Side-chain preferences of a nanobody modelled against an LprI family protein

A single helical glutamate on the target, a lysozyme inhibitor LprI family protein from Xanthomonadales, was met by side chains from two different loops of the starting nanobody. The rest of the site was also mostly helical, with a hydrophobic patch bordered by charged residues. All structures and binding outcomes described here came from computation, and none was measured.

Target sequence: MDTAIGDTEIEECASQDLSRADSALDLTYKATLATLDKMTSDGDKGAAEAKEQLIAAQRKWDDFRKSDCDVVFYLNVEGSIRIPETMKCMANHADHRRQQLQHLFD

Starting nanobody sequence: QVQLVESGGGLAQAGGSLRLSCAASGRTFKYYDMAWFRQPPGKEREFVAAGEWIGGSTYYADSVKGRFTISRDNAKNTVYLQMNSLKPEDTAVYYCAAGWSPDVRDEEWYDYWGQGTQVTVSS

Structure prediction before any mutation:
């Protein structure tokens, strides 16, 4: 939240930060899927199944992120910052997931 | 500014179909739970359908399950309600809402609301 000074502006900044984090994760995720596709084409025997498991894992990760950040939501449920703080939690999770995927082939 | 605007309401005959649209502007609602509520004449506003943004789970009131379908198009920042097999009891003002809701059926958690669109179903 780089420039927020009121509740509406705080939420807008949090939304933009989440959008940036999710977009960066999406790029990394798609690059990871493309790498697994190329490995399949090159004859890697496990890459097709690894791709299926990654797609499933990413969906479960999305579900986990929501539940984990629901804790932040309820901790702030009575306040005007319940949405921005929850979005910040979601963005932090997206950044961490992106880092995990970036290291998948290490 | 942030706005939700419903459209697609009108008059239908029993057994007919209508498709409601809720166009959002001023912010992407990709990261929000989106819902439809309705207020029948002389009654309290009631839950119709909701879609969670994470996981894409959808929820329906028992009275509309199997007949109505909520969907969203994040590229257009728009939420839809496809209403099939319409009944006279579906007559109401339909409202689009957005929020982050611990219980998607509870209107208390929706912070953004449209002005509503009238749906009238004749027998």
């Amino acid at each position: 939240m780089d420039t927020a000074i009121g509740d509406t502006e705080i939420e807008e900044c949090a939304s933009q930060d989440l959008s940036r984090a999710d977009s960066a994760l999406d790029l990394t995720y798609k690059a990871t899927l493309a790498t697994l596709d190329k490995m399949t084409s090159d004859g890697d025997k496990g890459a097709a199944e690894a791709k299926e498991q990654l797609i499933a894992a990413q969906r479960k990760w999305d579900d986990f992120r929501k539940s984990d950040c629901d804790v932040v939501f309820y901790l702030n449920v009575e306040g005007s910052i319940r949405i921005p703080e929850t979005m910040k939690c979601m963005a932090n999770h997206a950044d961490h997931r992106r880092q995990q995927l970036q290291h998948l082939f290490d | 500014q942030v706005q939700l605007v419903e459209s697609g309401g009108g008059l239908a005959q029993a057994g007919g179909s209508l498709r409601l649209s809720c166009a959002a502007s001023g912010r992407t609602f990709k990261y929000y739970d989106m819902a439809w509520f309705r207020q029948p004449p002389g009654k309290e506003r009631e839950f119709v359908a909701a879609g969670e943004w994470i996981g894409g789970s959808t929820y329906y009131a028992d009275s509309v399950k199997g007949r109505f379908t909520i969907s969203r198009d994040n590229a257009k920042n728009t939420v839809y309600l496809q209403m099939n097999s319409l009944k006279p009891e579906d007559t109401a003002v339909y409202y689009c809402a957005a929020g982050w809701s611990p219980d998607v059926r509870d209107e208390e958690w929706y912070d953004y609301w449209g002005q509503g669109t009238q749906v009238t179903v004749s027998s």

Residues were numbered sequentially along each chain, without an antibody scheme. The target's glutamate, Glu11, formed a salt bridge with binder Arg27 and hydrogen bonds with binder Tyr32 and Tyr112. Its hydrophobic patch, made up of Phe73, Ile83, Thr86, Met87 and Met90, lay beneath binder Trp100. Each variant was compared with the working design, the best found up to that point.

Glu108Arg, in CDR3, left computed binding about the same. The glutamate had only grazed target Arg82, and the arginine found no lasting partner, so the charge here seemed to matter little. Binder Ile54 also lost its contact with target Met90. The starting sequence remained the working design.

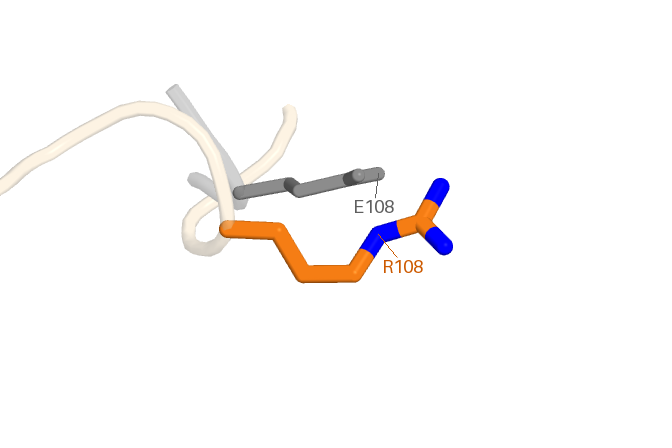
Glu108Arg, with the old side chain in gray and the new one in orange; target residues, otherwise blue, were too distant to be drawn. The close-ups each come from a single predicted structure, whose polar contacts are dashed; only those that persist from model to model count as bonds in the text.

Tyr31Ile, in CDR1, ranked far worse. The tyrosine had rested against target Leu18, Ser19 and Asp22, whereas with isoleucine the nanobody could not be placed reliably. A short, branched side chain was probably unable to cover this helical surface as a flat ring did.

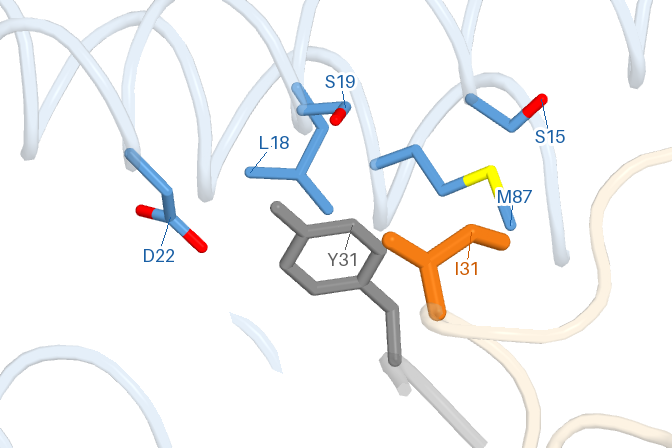
Tyr31Ile beside target Ser15, Leu18, Ser19, Asp22 and Met87.

With Tyr31Phe/Trp109Phe, in CDR1 and CDR3, predicted affinity was essentially unchanged, and the pair was not kept. Phe31 preserved the packing against target Leu18, Ser19 and Asp22, suggesting that the hydroxyl was dispensable. Trp109 had reached target Phe73, Val77 and Arg82, of which the smaller Phe109 retained only Phe73. Binder Trp100 gained a hydrogen bond to target Asp70.

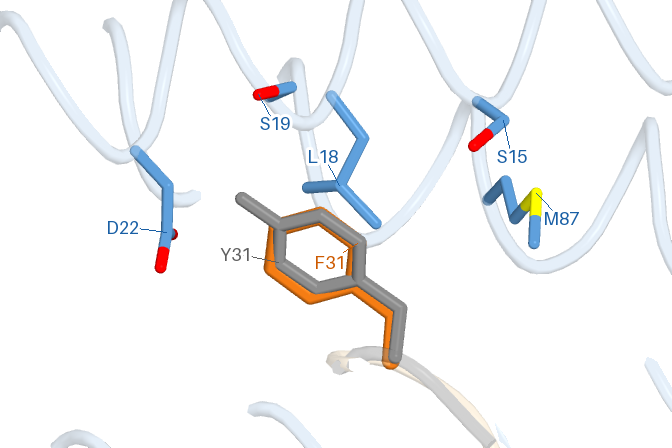
Tyr31Phe with target Leu18, Ser19 and Asp22 among its neighbours.

The Tyr31Lys/Tyr112Arg variant was far less likely to bind, by the model. It exchanged the CDR1 ring on target Leu18, Ser19 and Asp22, and the CDR3 ring bonded to target Glu11, for flexible cations. Although both positions faced acidic residues, no dependable complex emerged. The loss could not be apportioned between the replacements.

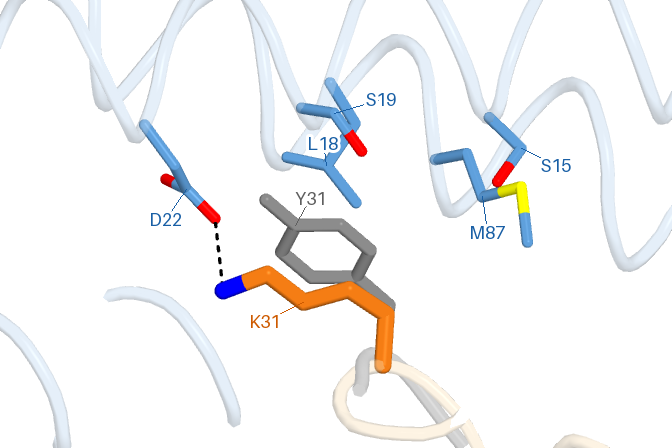
Tyr31Lys near target Leu18, Ser19 and Asp22.

Computed binding went down with Arg27Tyr/Asp111Ile. In CDR1, Arg27 had lain against target Glu11 and Glu12 and formed a salt bridge with the former, while Asp111 in CDR3 had paired with target Arg82. Removing these complementary charges was a plausible cause, but the variant's placement was uncertain and neither replacement was tested alone.

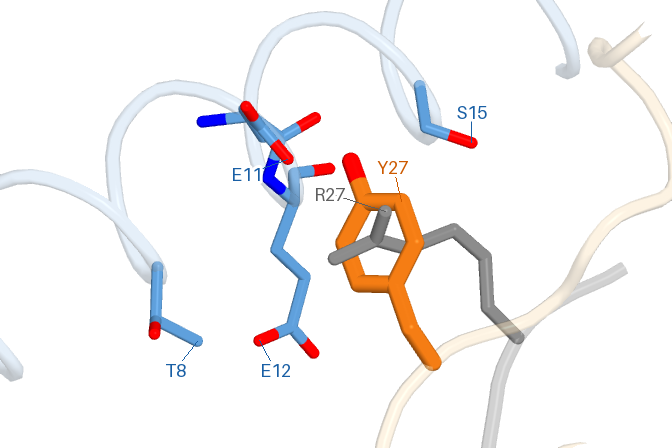
Arg27Tyr alongside target Thr8, Glu11, Glu12 and Ser15.

Trp100Asn, in CDR3, underperformed in silico. The indole had spanned target Phe73, Ile83, Thr86, Met87 and Met90, and without it the model settled on no convincing arrangement. A small polar amide presumably offered too little surface to bury so broad and nonpolar a patch.

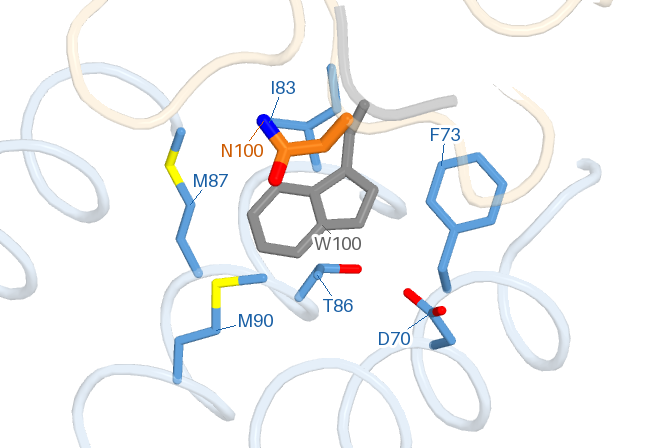
Trp100Asn among target Asp70, Phe73, Ile83, Thr86, Met87 and Met90.

Predicted affinity was lower for Tyr32Ser/Pro102Met. Tyr32 in CDR1 had bonded to target Glu11 and leaned on Met87, and Pro102 in CDR3 had sat against target Phe73 and Tyr74. The new contacts could not be determined. Serine may have been too short, or methionine may have loosened the loop, and the variant did not separate these possibilities.

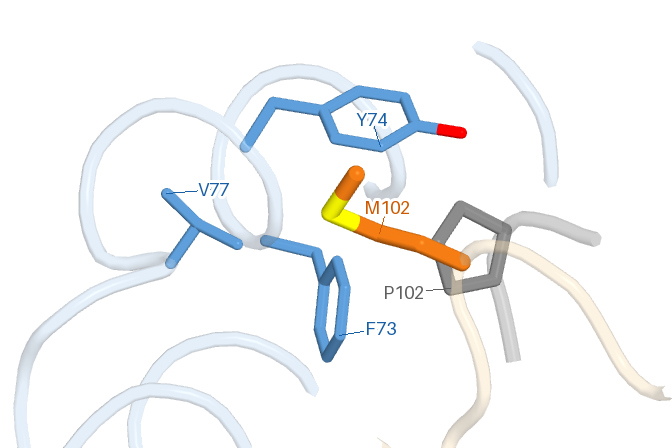
Pro102Met next to target Phe73, Tyr74 and Val77.

Tyr31Phe/Glu52Met ranked level with the working design and was set aside. Phenylalanine again held the tyrosine's contacts with target Leu18, Ser19 and Asp22. In CDR2, Glu52 had lacked a stable partner, and methionine merely brushed target Lys66. A hydrogen bond from binder Trp100 to target Asp70 appeared without any net benefit.

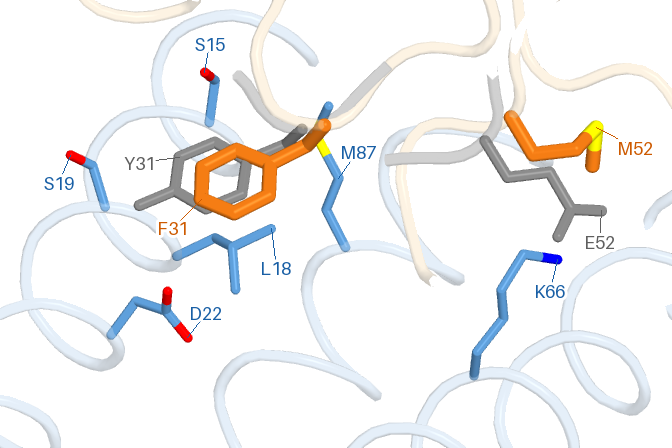
Tyr31Phe/Glu52Met with target residues including Leu18, Ser19, Asp22 and Lys66.

Trp109Leu, in CDR3, raised computed binding and entered the working design. Leucine stayed on target Phe73 but gave up the tryptophan's contacts with Val77 and Arg82. Meanwhile, binder Trp100 gained packing against target Lys66 and a hydrogen bond to Asp70, which binder Pro102 now touched too. The smaller side chain may have let the loop settle more closely. The hydrogen bond alone was an unlikely explanation, having also appeared in variants that brought no gain.

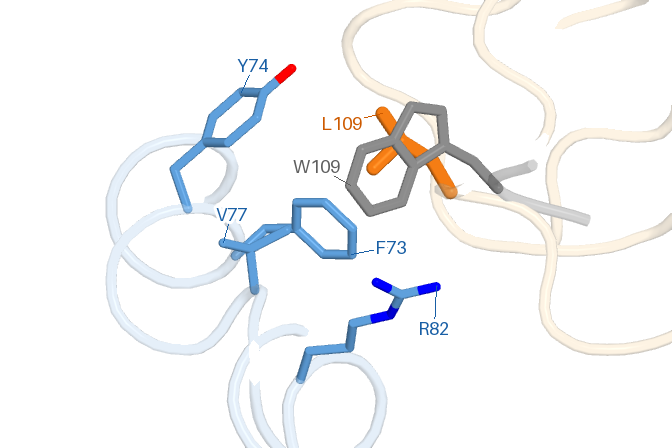
Trp109Leu beside target Phe73, Tyr74, Val77 and Arg82.

Glu52Pro/Ser101Ala, in CDR2 and CDR3, ranked better, and both replacements were carried forward. Neither position held a steady contact with the target before or after, and binder Asp111 lost its packing against target Ile83, so the contacts did not explain the gain. An effect on loop shape from either replacement was possible.

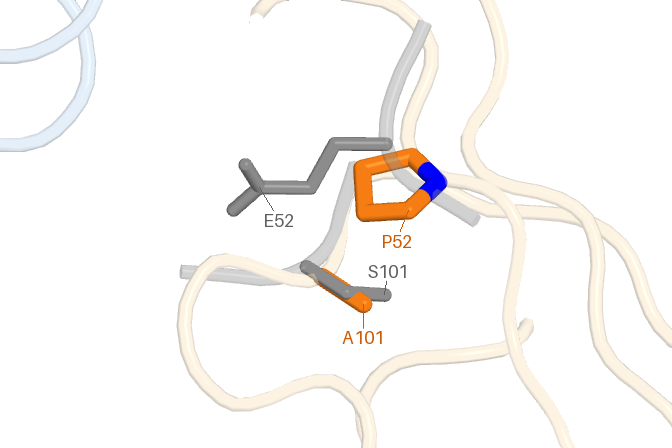
Glu52Pro/Ser101Ala, with no target residue near enough to be drawn.

Glu107Arg made no appreciable difference to predicted affinity and was not retained. Neither side chain at this CDR3 position engaged the target, which probably explained why reversing the charge was tolerated. Elsewhere, binder Tyr32 gained packing against target Glu11, as did binder Trp100 against target Ile83.

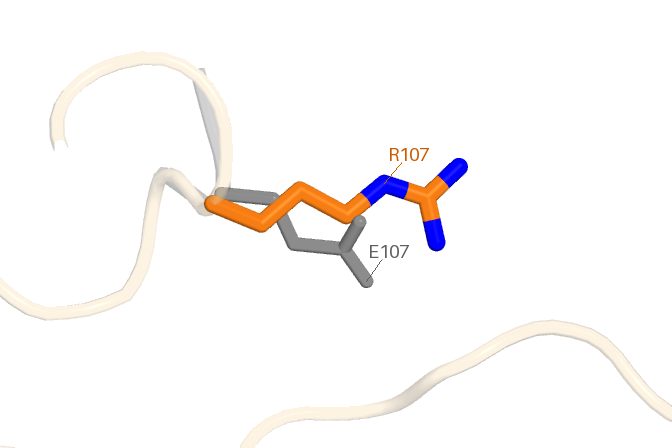
Glu107Arg, with no target residue within drawing distance.

With Tyr32Glu, in CDR1, computed binding fell sharply. The glutamate still touched target Met87 but lost the tyrosine's hydrogen bond to Glu11 and its packing on Ile83. Putting a carboxylate where a donor had faced an acid was probably repulsive. Other contacts shifted, and new hydrogen bonds from the binder's Thr28 backbone to target Glu12 and from binder Lys30 to target Ser19 did not compensate.

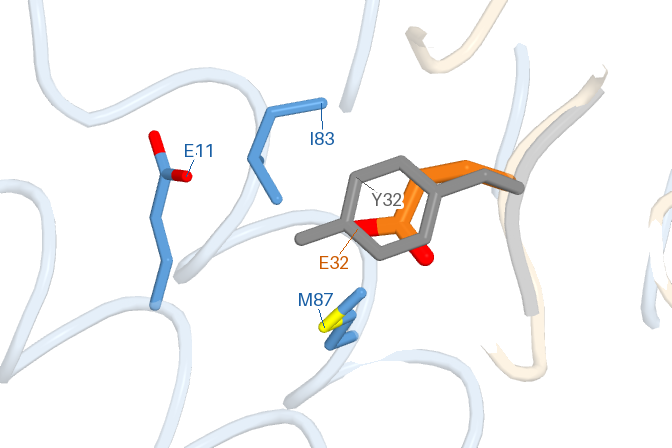
Tyr32Glu with target Glu11, Ile83 and Met87.

Tyr112Trp, in CDR3, underperformed by a wide margin in silico. Tyrosine had both packed against target Glu11 and donated a hydrogen bond to it, whereas tryptophan scarcely made contact. Binder Arg27 also lost its hold on target Glu12 and the Thr8 backbone, suggesting that the bulkier ring disturbed the surrounding network.

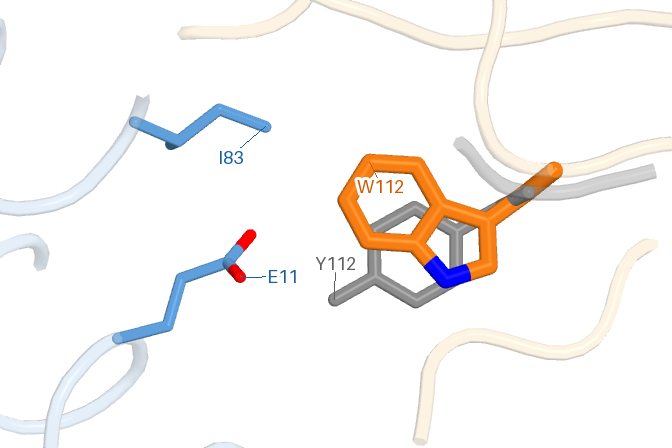
Tyr112Trp near target Glu11 and Ile83.

Ile54Phe, in CDR2, made the nanobody far more likely to bind, by the model, and joined the working design. Isoleucine had contacted only target Lys66, while phenylalanine extended to Asp62 and Asp63 as well. Although these residues were charged, their side-chain carbons probably offered a surface for the longer, flat ring. Binder Trp100 also gained packing against target Ile83 and Met87.

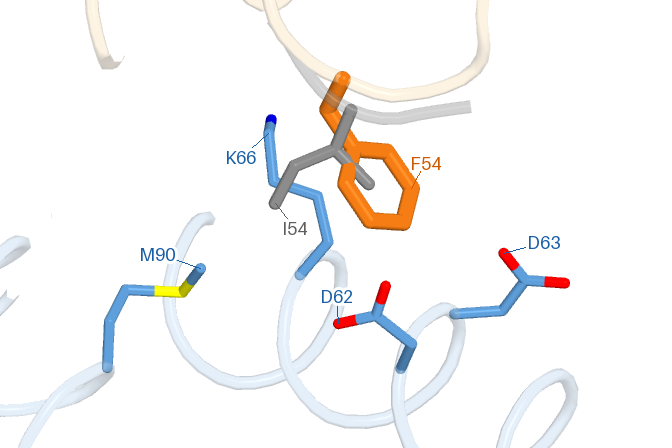
Ile54Phe alongside target Asp62, Asp63, Lys66 and Met90.

Tyr112Phe lowered predicted affinity. Removing only the hydroxyl abolished this CDR3 residue's hydrogen bond to target Glu11 and left the ring in marginal contact. Together with the tryptophan result, this implied that an aromatic ring was insufficient here without a well-placed donor.

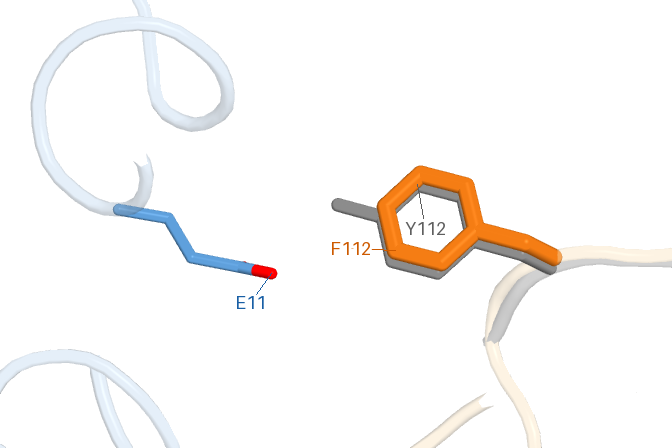
Tyr112Phe beside target Glu11.

Pro102Asp, in CDR3, ranked far worse. Proline had nestled against target Asp70, Phe73 and Tyr74, but aspartate kept only the Tyr74 packing and brought its negative charge close to Asp70. Binder Trp100 also lost contact with target Met87. Repulsion likely compounded the loss of a compact, nonpolar ring.

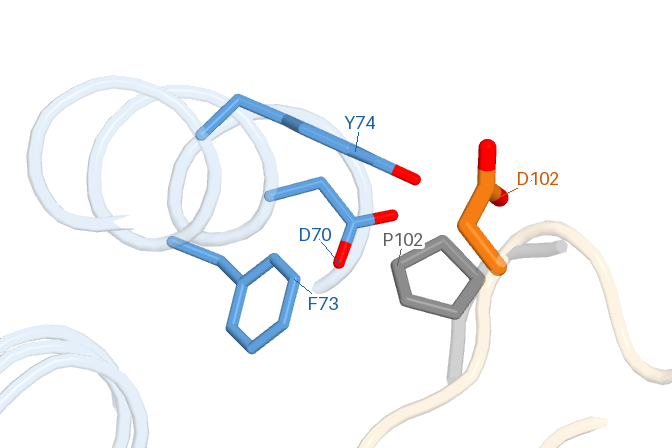
Pro102Asp among target Asp70, Phe73 and Tyr74.

Computed binding dropped steeply with Tyr31Arg. In the working design, this CDR1 tyrosine lay on target Leu18 and Ser19 and hydrogen-bonded to Asp22. Arginine packed against Leu18 and Asp22, bonded to Ser19 and formed a salt bridge with Asp22. These apparently favorable contacts did not account for the result, although it agreed with the preference for a ring suggested by the other variants at this position.

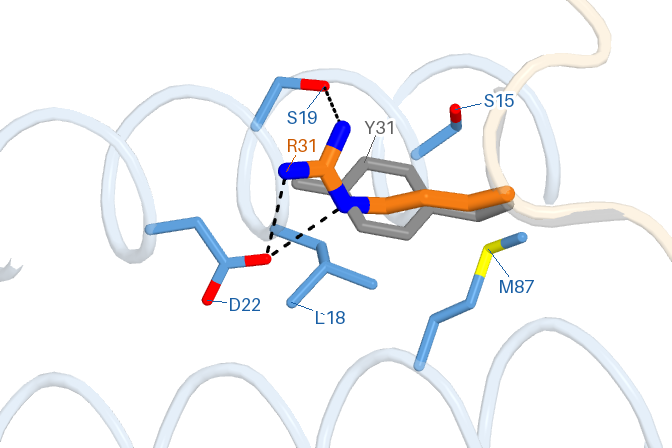
Tyr31Arg with target Ser15, Leu18, Ser19, Asp22 and Met87.

For Tyr32Arg, predicted affinity was much lower. The CDR1 tyrosine had bonded to target Glu11 while resting on Met87, and the arginine variant yielded no trustworthy binding geometry. Since neither charge had served here, the position seemed to depend on a rigid ring presenting a hydroxyl.

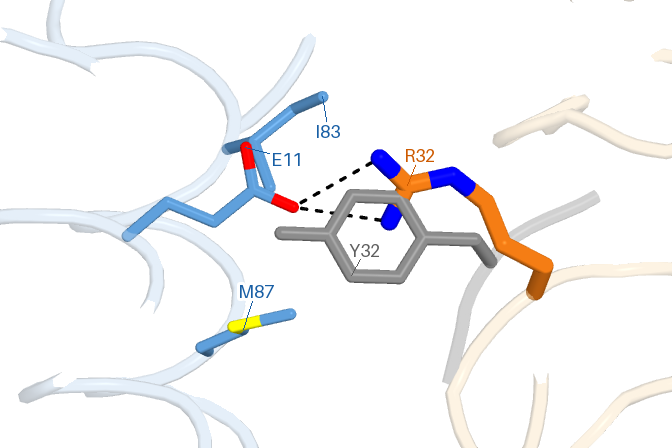
Tyr32Arg next to target Glu11, Ile83 and Met87.

The best design overall carried Glu52Pro/Ile54Phe/Ser101Ala/Trp109Leu. It ranked far better than the starting nanobody, and its interface was predicted with confidence.

Final nanobody sequence: QVQLVESGGGLAQAGGSLRLSCAASGRTFKYYDMAWFRQPPGKEREFVAAGPWFGGSTYYADSVKGRFTISRDNAKNTVYLQMNSLKPEDTAVYYCAAGWAPDVRDEELYDYWGQGTQVTVSS

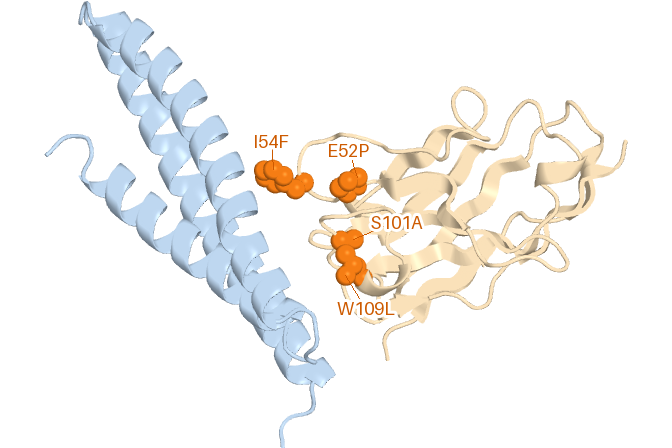
The final complex, with the target in pale blue, the binder in pale orange and side chains that differed from the start as orange spheres.

Taken together, the predictions favored a binder that laid rings across the target's helices: Trp100 over the hydrophobic patch, tyrosine or phenylalanine at position 31 against target Leu18, Ser19 and Asp22, and Phe54 along target Asp62, Asp63 and Lys66. Target Glu11 was best served by hydrogen bonds from binder Tyr32 and Tyr112. Near target Phe73, the model preferred proline at binder position 102 and leucine over tryptophan at 109. It also favored the binder's Pro52 with Ala101, and the retention of its salt-bridging Arg27 and Asp111, though each was assessed only as a pair. The replacements to avoid were those that shrank Trp100 to a small polar residue, displaced the hydroxyls facing target Glu11, set an acid beside target Asp70, or traded a CDR1 tyrosine for a nonaromatic side chain, even one of complementary charge.